# A minibinder against a Streptococcus transposase

The target is a transposase from Streptococcus, or possibly one domain of it.

Target sequence: MNSPITSIPGIGSRLGAIILAEIKTIHNFKNPNQLQAFAGLDPAIYQSGQMDNTGHMVKRGSSYLRYALIQAAKLISMYSPHFKAYLRLKISQGKHYNVAVTLVAKKLIRIIYHLLKNNQTFDEAKLR

Starting binder sequence: SFLVELLERFLKEHSKDKNPEDAEIWAENFASIVVAFVRSREELEEIIDIAKKALKKTKDKKFRKALKKLIKKIKKEMKKFDKKQ

Folding the sequences together gives this model.
Amino acid sequence: MNSPITSIPGIGSRLGAIILAEIKTIHNFKNPNQLQAFAGLDPAIYQSGQMDNTGHMVKRGSSYLRYALIQAAKLISMYSPHFKAYLRLKISQGKHYNVAVTLVAKKLIRIIYHLLKNNQTFDEAKLR
Amino acid sequence: SFLVELLERFLKEHSKDKNPEDAEIWAENFASIVVAFVRSREELEEIIDIAKKALKKTKDKKFRKALKKLIKKIKKEMKKFDKKQ
Repeated sequence: MNSPITSIPGIGSRLGAIILAEIKTIHNFKNPNQLQAFAGLDPAIYQSGQMDNTGHMVKRGSSYLRYALIQAAKLISMYSPHFKAYLRLKISQGKHYNVAVTLVAKKLIRIIYHLLKNNQTFDEAKLR
Repeated sequence: SFLVELLERFLKEHSKDKNPEDAEIWAENFASIVVAFVRSREELEEIIDIAKKALKKTKDKKFRKALKKLIKKIKKEMKKFDKKQ
């Protein structure tokens, strides 16, 4: 695996392969919001379906990408001081565990977009 | 095994948390990761052994509760490996 995203703590060869296979190329996505929506991290979109140009219901997002990101979110929360603190903060605000993990995953997919778009490796010090 | 390394990191970093709810949350997080990634019964046995050794060494009742809950969840996962191979 020769990708900047495997520099992210918690994204090894297994999760990295899933994420890259589902994204295919970062240029499919105009902005981080499109990638986040494709990952199905907005639950209402994932449950409701959407119509295509023919009027048929079309499921949005990739369940494989969502699964991989949820696992990566759990892992990075155990490796990265920044994400550990972020997860703890969301839980202290009253979020259920699954909601808090999903919020971590949303933050993570936006970082993935940036790293792939700019061919940069992960840097803990740049997290805000 | 990265699961073992992750458990050891959890034990080192969370053994001194003042908030017992944090310890249970991280134990739940780790158990979920084990379910997703474990490849062998031997990994589960090693995880249990490490957790039991940590349980003997810690005096904090709330951290002990989190470790006991983790061990229980790992034993449940071992039963799945013992089930039909």

All structures and outcomes here are computed predictions, not experimental measurements.

## Helix 2 and its surroundings

The first variant combines F2→V, N29→D, F30→T and F37→W, a set that appears highly detrimental to binding. In the starting binder, F2 grazes target L75 and Y79. N29 lies against target K74, M78 and Y97 and hydrogen-bonds to Y97, while F30 rests on target M78 and F37 covers target R14, L15, Q71 and L75. The variant cannot be placed on the target with confidence, so its contacts are unknown. Disturbing so much of the binding face may be the cause, but no single mutation can be blamed. The starting binder remains the working design.

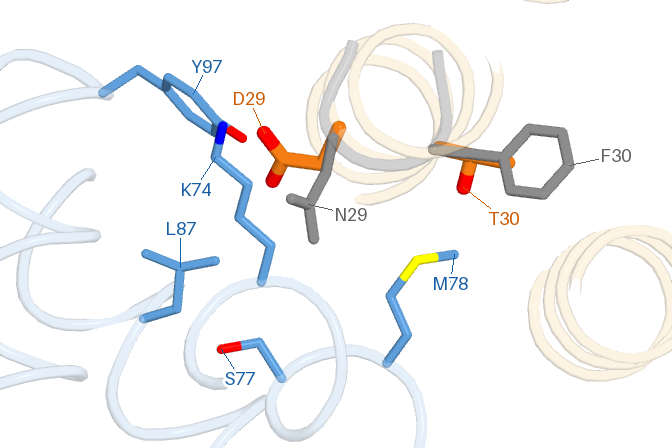
N29→D and F30→T near target K74, M78 and Y97, with the variant laid onto the earlier pose and old side chains in gray, new ones in orange and target residues in blue. These views use one predicted model apiece and draw its polar contacts as dashes; the text goes by what most predictions agree on, which may be fewer bonds.

Carrying N19→F, the binder is predicted to interact more weakly with the target than the working design does. Position 19 lies in the loop before helix 2, and neither residue makes steady contact with the target, so the contacts do not explain the loss. Asparagine may simply suit the loop's shape better than a large hydrophobic ring. N19 stays.

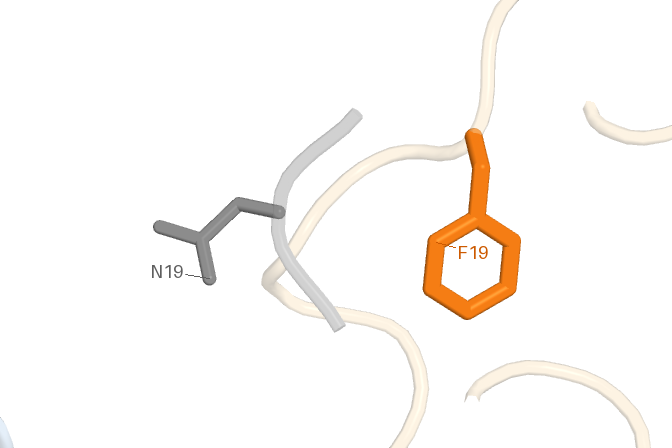
N19→F, with the old binder laid onto the new pose and no target residue close enough to be drawn.

F30→Y seems to enhance predicted affinity. Both rings sit on target M78 from helix 2, and methionine's flexible, sulfur-bearing side chain is generally a good partner for an aromatic ring. The added hydroxyl finds no hydrogen bond on the target. Elsewhere, binder N29 loses touch with target M78 and binder F37 with target R14, so the contacts offer no clear reason for the gain. Y30 enters the working design.

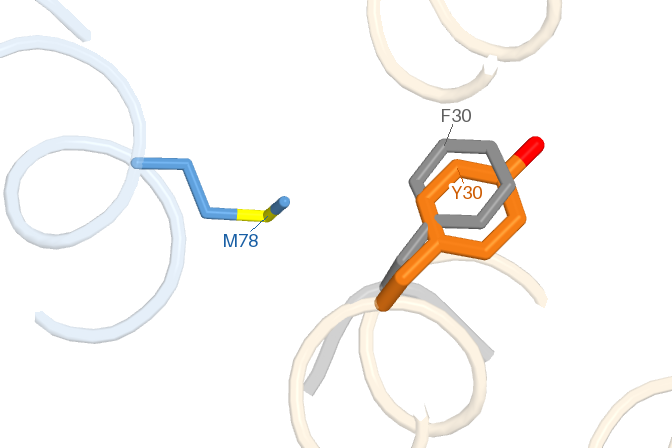
F30→Y beside target M78.

Our model suggests that F37→K severely hinders recognition of the target. Near the end of helix 2, the phenylalanine lies against target L15, Q71 and L75, whereas the lysine only brushes Q71 and L75. Binder A36 also comes away from target Q71, although binder F2 and N29 pick up contacts with target L75 and M78, respectively. A likely problem is the positive charge, placed beside leucines and not far from target R14. F37 stays.

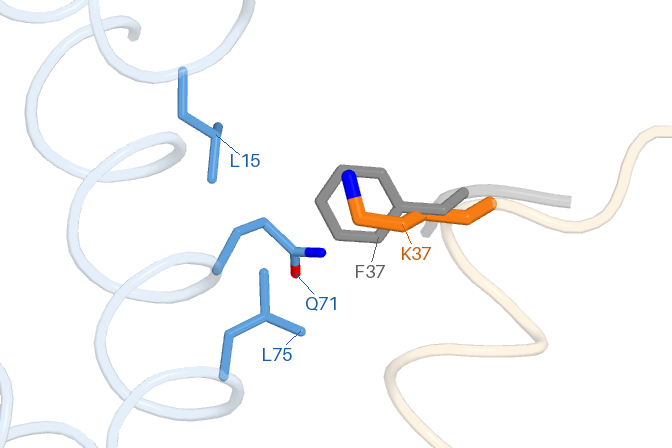
F37→K with target L15, Q71 and L75.

## The surface around target M78 and L87

The W26→M variant probably binds much more strongly. The tryptophan, in helix 2, touches target S77, M78, K84 and L87, and the methionine keeps only M78 and K84. Its neighbors on the helix gain, however: binder I25 now reaches target L87 and R88, and binder S32 meets target Y97. This suggests that the rigid double ring props the helix away from the target, while a slimmer, flexible side chain lets it settle. M26 joins Y30 in the working design.

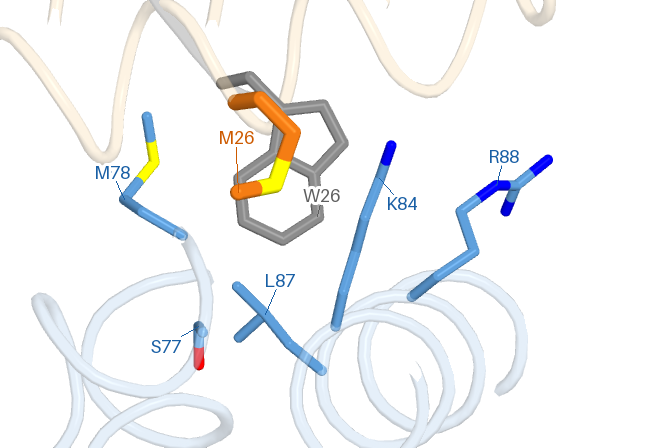
W26→M with target S77, M78, K84, L87 and R88.

Y30→W appears strongly detrimental to binding. The tryptophan still rests on target M78. Binder F10 gains contact with target M78 and binder F37 with target R14, but binder S32 loses its recently acquired contact with target Y97. These shifts are modest for so large a drop. One reading is that the site accommodates a single ring, as in phenylalanine or tyrosine, while a double ring disturbs the seating of helix 2. Y30 stays.

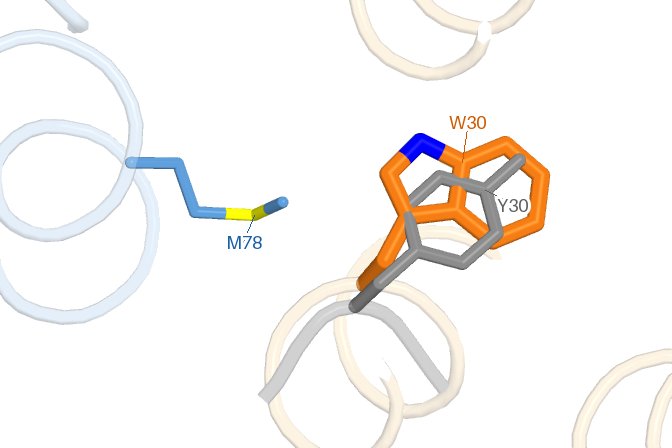
Y30→W beside target M78.

## The start of helix 2 and target R88 and Y97

Carrying E21→A, D22→F, I25→L and N29→D together, the binder forms a far weaker predicted interaction than the working design. A21 gives up the glutamate's faint contact with target R88. F22 lies against target K84, L87 and R88 but cannot make the aspartate's salt bridge to R88, which binder D17 takes up instead. L25 keeps only target I91, losing L87 and R88.

D29 still hydrogen-bonds to target Y97, but it loses contact with target M78 and L87 and the hydrogen bond to the backbone of target K74. That last change makes chemical sense, since asparagine's amide can donate to a backbone carbonyl and a charged aspartate cannot. The lost polar pairings at binder positions 22 and 29 are plausible causes, though the four mutations cannot be separated here. None is kept.

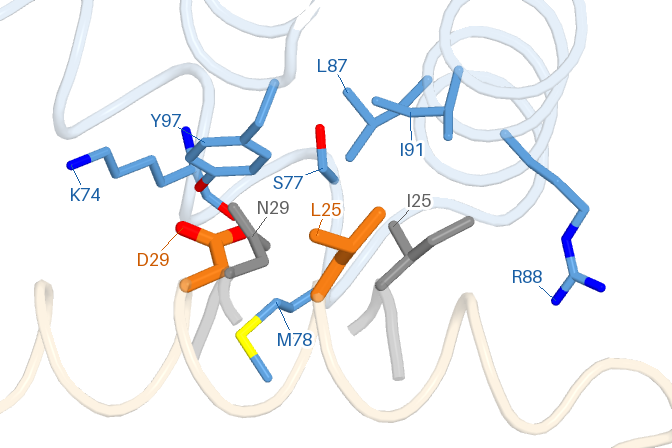
N29→D and I25→L with target K74, M78, L87, R88, I91 and Y97.

I25→L on its own seems to leave predicted affinity intact. The leucine keeps the isoleucine's contacts with target L87, R88 and I91 and also reaches target Y97. The two side chains are equally large and similarly hydrophobic, and this largely nonpolar patch apparently accepts either shape. The mutation is therefore unlikely to account by itself for the previous variant's drop. The working design keeps I25.

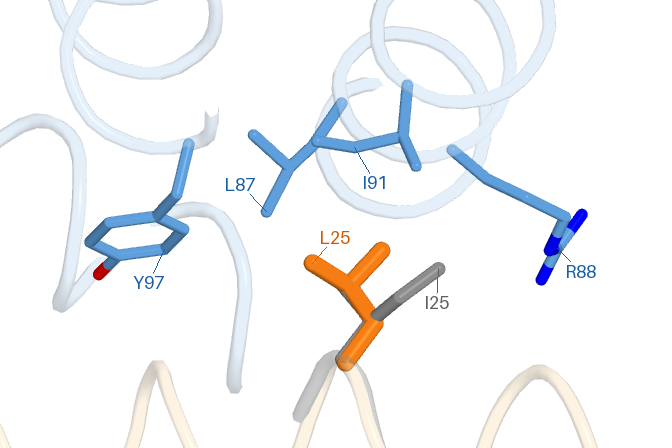
I25→L with target L87, R88, I91 and Y97.

## Helix 3 and the rim of the interface

Our model suggests that I47→L does not affect recognition of the target. Position 47 is in helix 3, where neither residue has steady contact with the target. A conservative swap away from the interface probably leaves the fold and binding face much as they are. It is not carried forward.

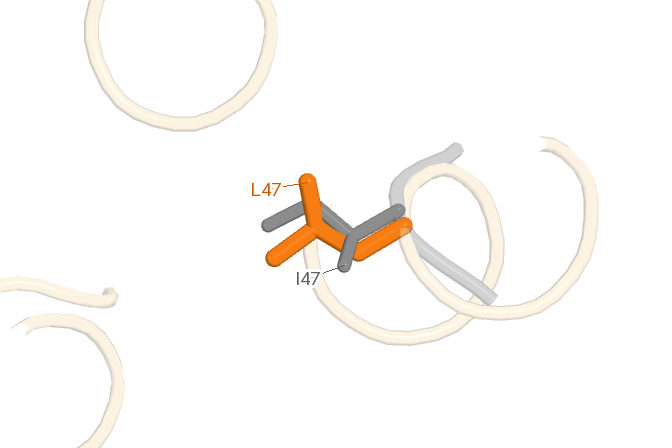
I47→L, with no target residue close enough to be drawn.

The E28→Q variant probably binds about as strongly as the working design. From helix 2, both residues lie against target Y97 without hydrogen-bonding to it. Their shapes are nearly identical, so the contact seems to depend little on the negative charge. E28 stays for now.

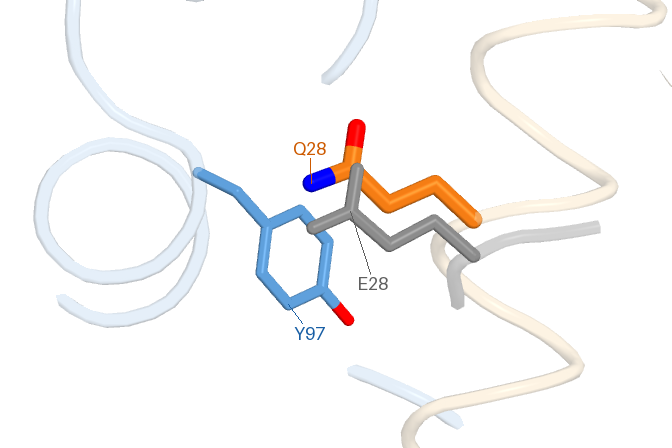
E28→Q beside target Y97.

The combination of H14→E, D17→S, I25→L and E28→I appears beneficial to binding. H14, in helix 1, has no steady partner on the target, whereas E14 forms a salt bridge with target K84, replacing one made by binder E13. Binder R9 also gains a hydrogen bond to the backbone of target Y79. Loop position 17 makes no steady contact before or after. L25 again adds target Y97 to its contacts with L87, R88 and I91, and I28 offers that same tyrosine a hydrophobic side chain in place of a charged one.

Because I25→L alone is neutral, the gain presumably involves the other mutations or their interplay. The new salt bridge and a more nonpolar surface against target Y97 are both candidates. All four mutations enter the working design.

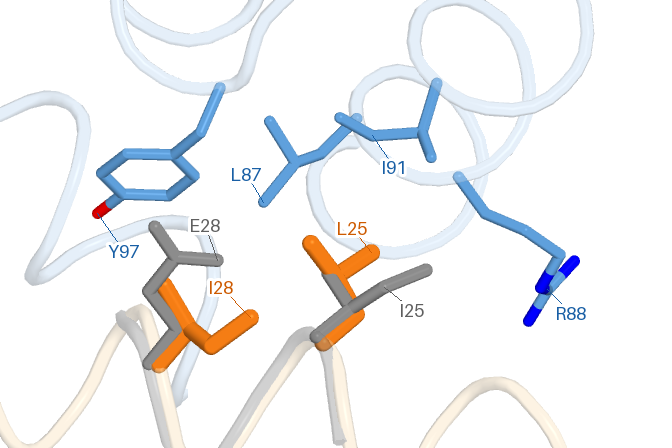
I25→L and E28→I with target L87, R88, I91 and Y97.

## Helix 1

Carrying F10→S, the binder is expected to hold the target more weakly than the working design. Both residues only graze target M78, so the direct contact says little. The losses appear on helix 2, where binder L25 leaves target I91 and binder M26 leaves target K84. Binder R39 also comes close to the like-charged target R14. The phenylalanine may brace the binder's helices against each other, a job that serine is too small to do. F10 stays.

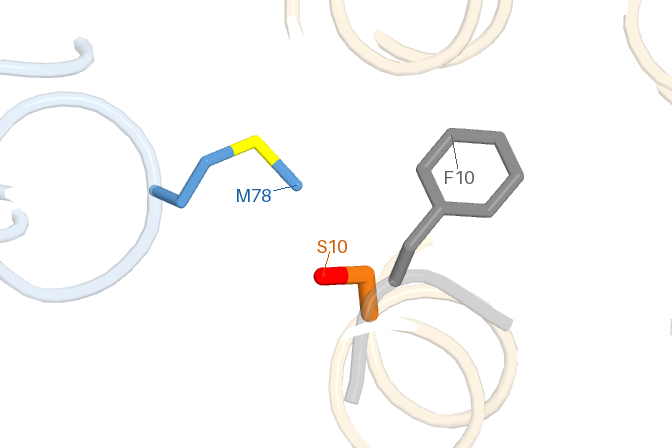
F10→S near target M78.

R9→K seems to leave predicted affinity essentially unchanged. The arginine lies along target Y79 and hydrogen-bonds to the backbone of target M78 and Y79. The lysine loses those bonds but keeps the contact with Y79. A long, positively charged side chain beside the ring may be enough, with the backbone bonds adding little. The working design retains R9.

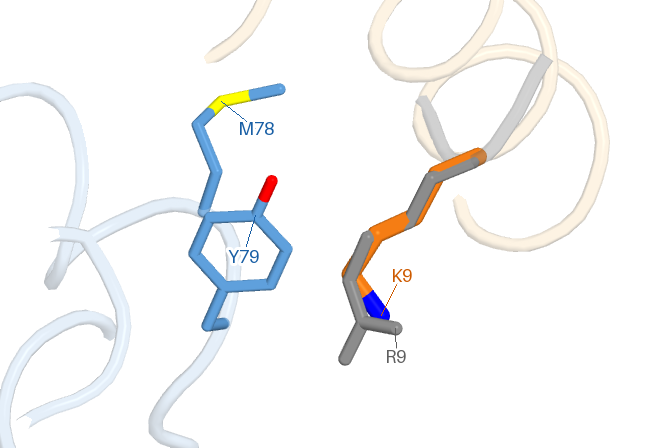
R9→K with target M78 and Y79.

Our model suggests that E14→L hinders recognition of the target. The glutamate's salt bridge with target K84 disappears, and the leucine finds no steady contact to replace it. Binder D22 loses its own salt bridge to target K84, and binder R9 loses its hydrogen bond to the backbone of target M78. An acid here thus seems to help organize the polar contacts around the lysine. This supports a role for E14, though it does not show how much of the earlier combined gain comes from replacing histidine. E14 stays.

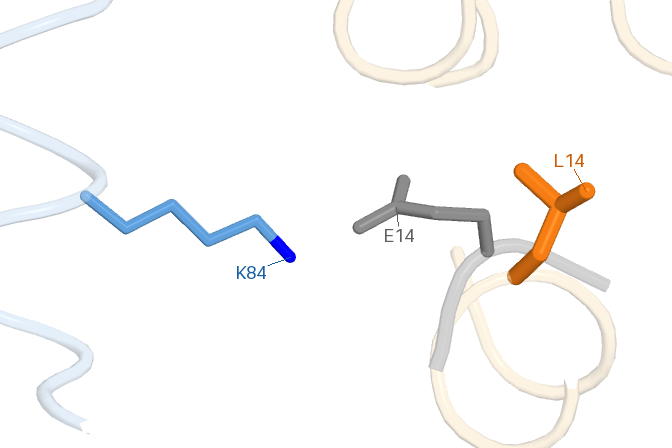
E14→L near target K84.

## The patch around target L75

The F37→H variant probably binds about as strongly as the working design. The phenylalanine rests on target Q71 and L75, while the histidine only skims target R14 and Q71. Close packing at this position therefore looks dispensable. Lysine also loosens these contacts but fares far worse, albeit in an earlier design, so its charge or lack of a ring is the likelier fault: histidine is aromatic and mostly neutral. F37 is retained.

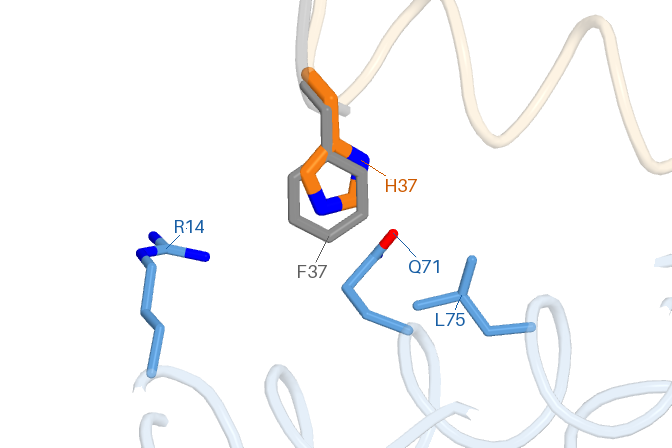
F37→H with target R14, Q71 and L75.

I33→W appears highly detrimental to binding. The isoleucine sits in helix 2 at the middle of the binding face, against target K74, L75 and M78. With tryptophan there, no reliable pose emerges and no new contacts can be described. The likely explanation is that a snug site has no room for the double ring. I33 stays.

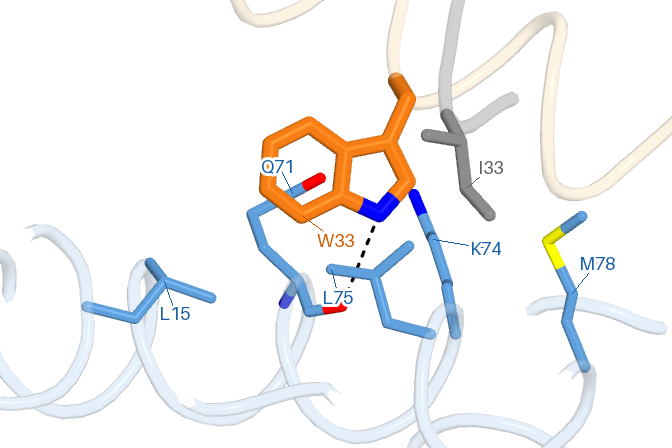
I33→W with target L15, Q71, K74, L75 and M78.

## The resulting interface

The best design overall carries H14→E, D17→S, I25→L, W26→M, E28→I and F30→Y. It is predicted to bind far better than the starting binder, and its interface is modelled with confidence.

Final binder sequence: SFLVELLERFLKEESKSKNPEDAELMAINYASIVVAFVRSREELEEIIDIAKKALKKTKDKKFRKALKKLIKKIKKEMKKFDKKQ

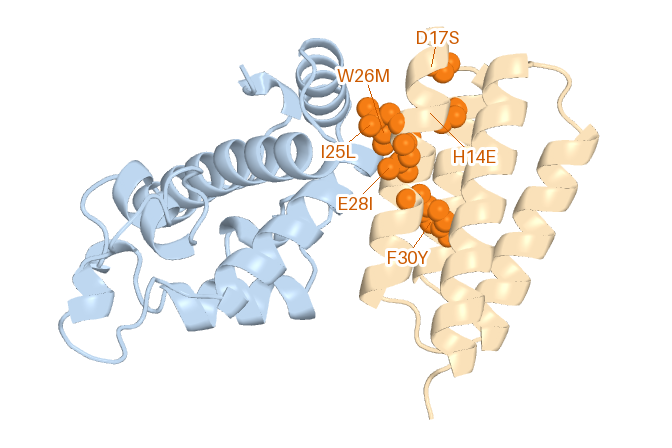
The whole final complex, with the target in pale blue, the binder in pale orange and the side chains that differ from the start as orange spheres.

The predictions favor a binder that lays helix 2 closely along the target with moderately sized side chains. Around target M78, they prefer methionine to tryptophan at binder position 26, tyrosine to phenylalanine or tryptophan at 30, and isoleucine to tryptophan at 33. Leucine or isoleucine at binder position 25 covers target L87 and I91, and glutamate, glutamine or isoleucine at 28 can lie against target Y97. Binder position 37, near target Q71 and L75, accepts phenylalanine or histidine.

Among polar contacts, the predictions favor an acid at binder position 14 for target K84, and either arginine or lysine at 9 for target Y79. The best design also keeps binder D22 paired with target K84 and R88, and binder N29 and S32 hydrogen-bonded to target K74, with N29 also bonding to target Y97. None of these three is tested alone.

The changes to avoid, according to the predictions, are tryptophan at binder positions 26, 30 or 33, lysine at 37 and leucine at 14. They also favor keeping binder F10 and N19, which seem to matter despite having little or no contact with the target.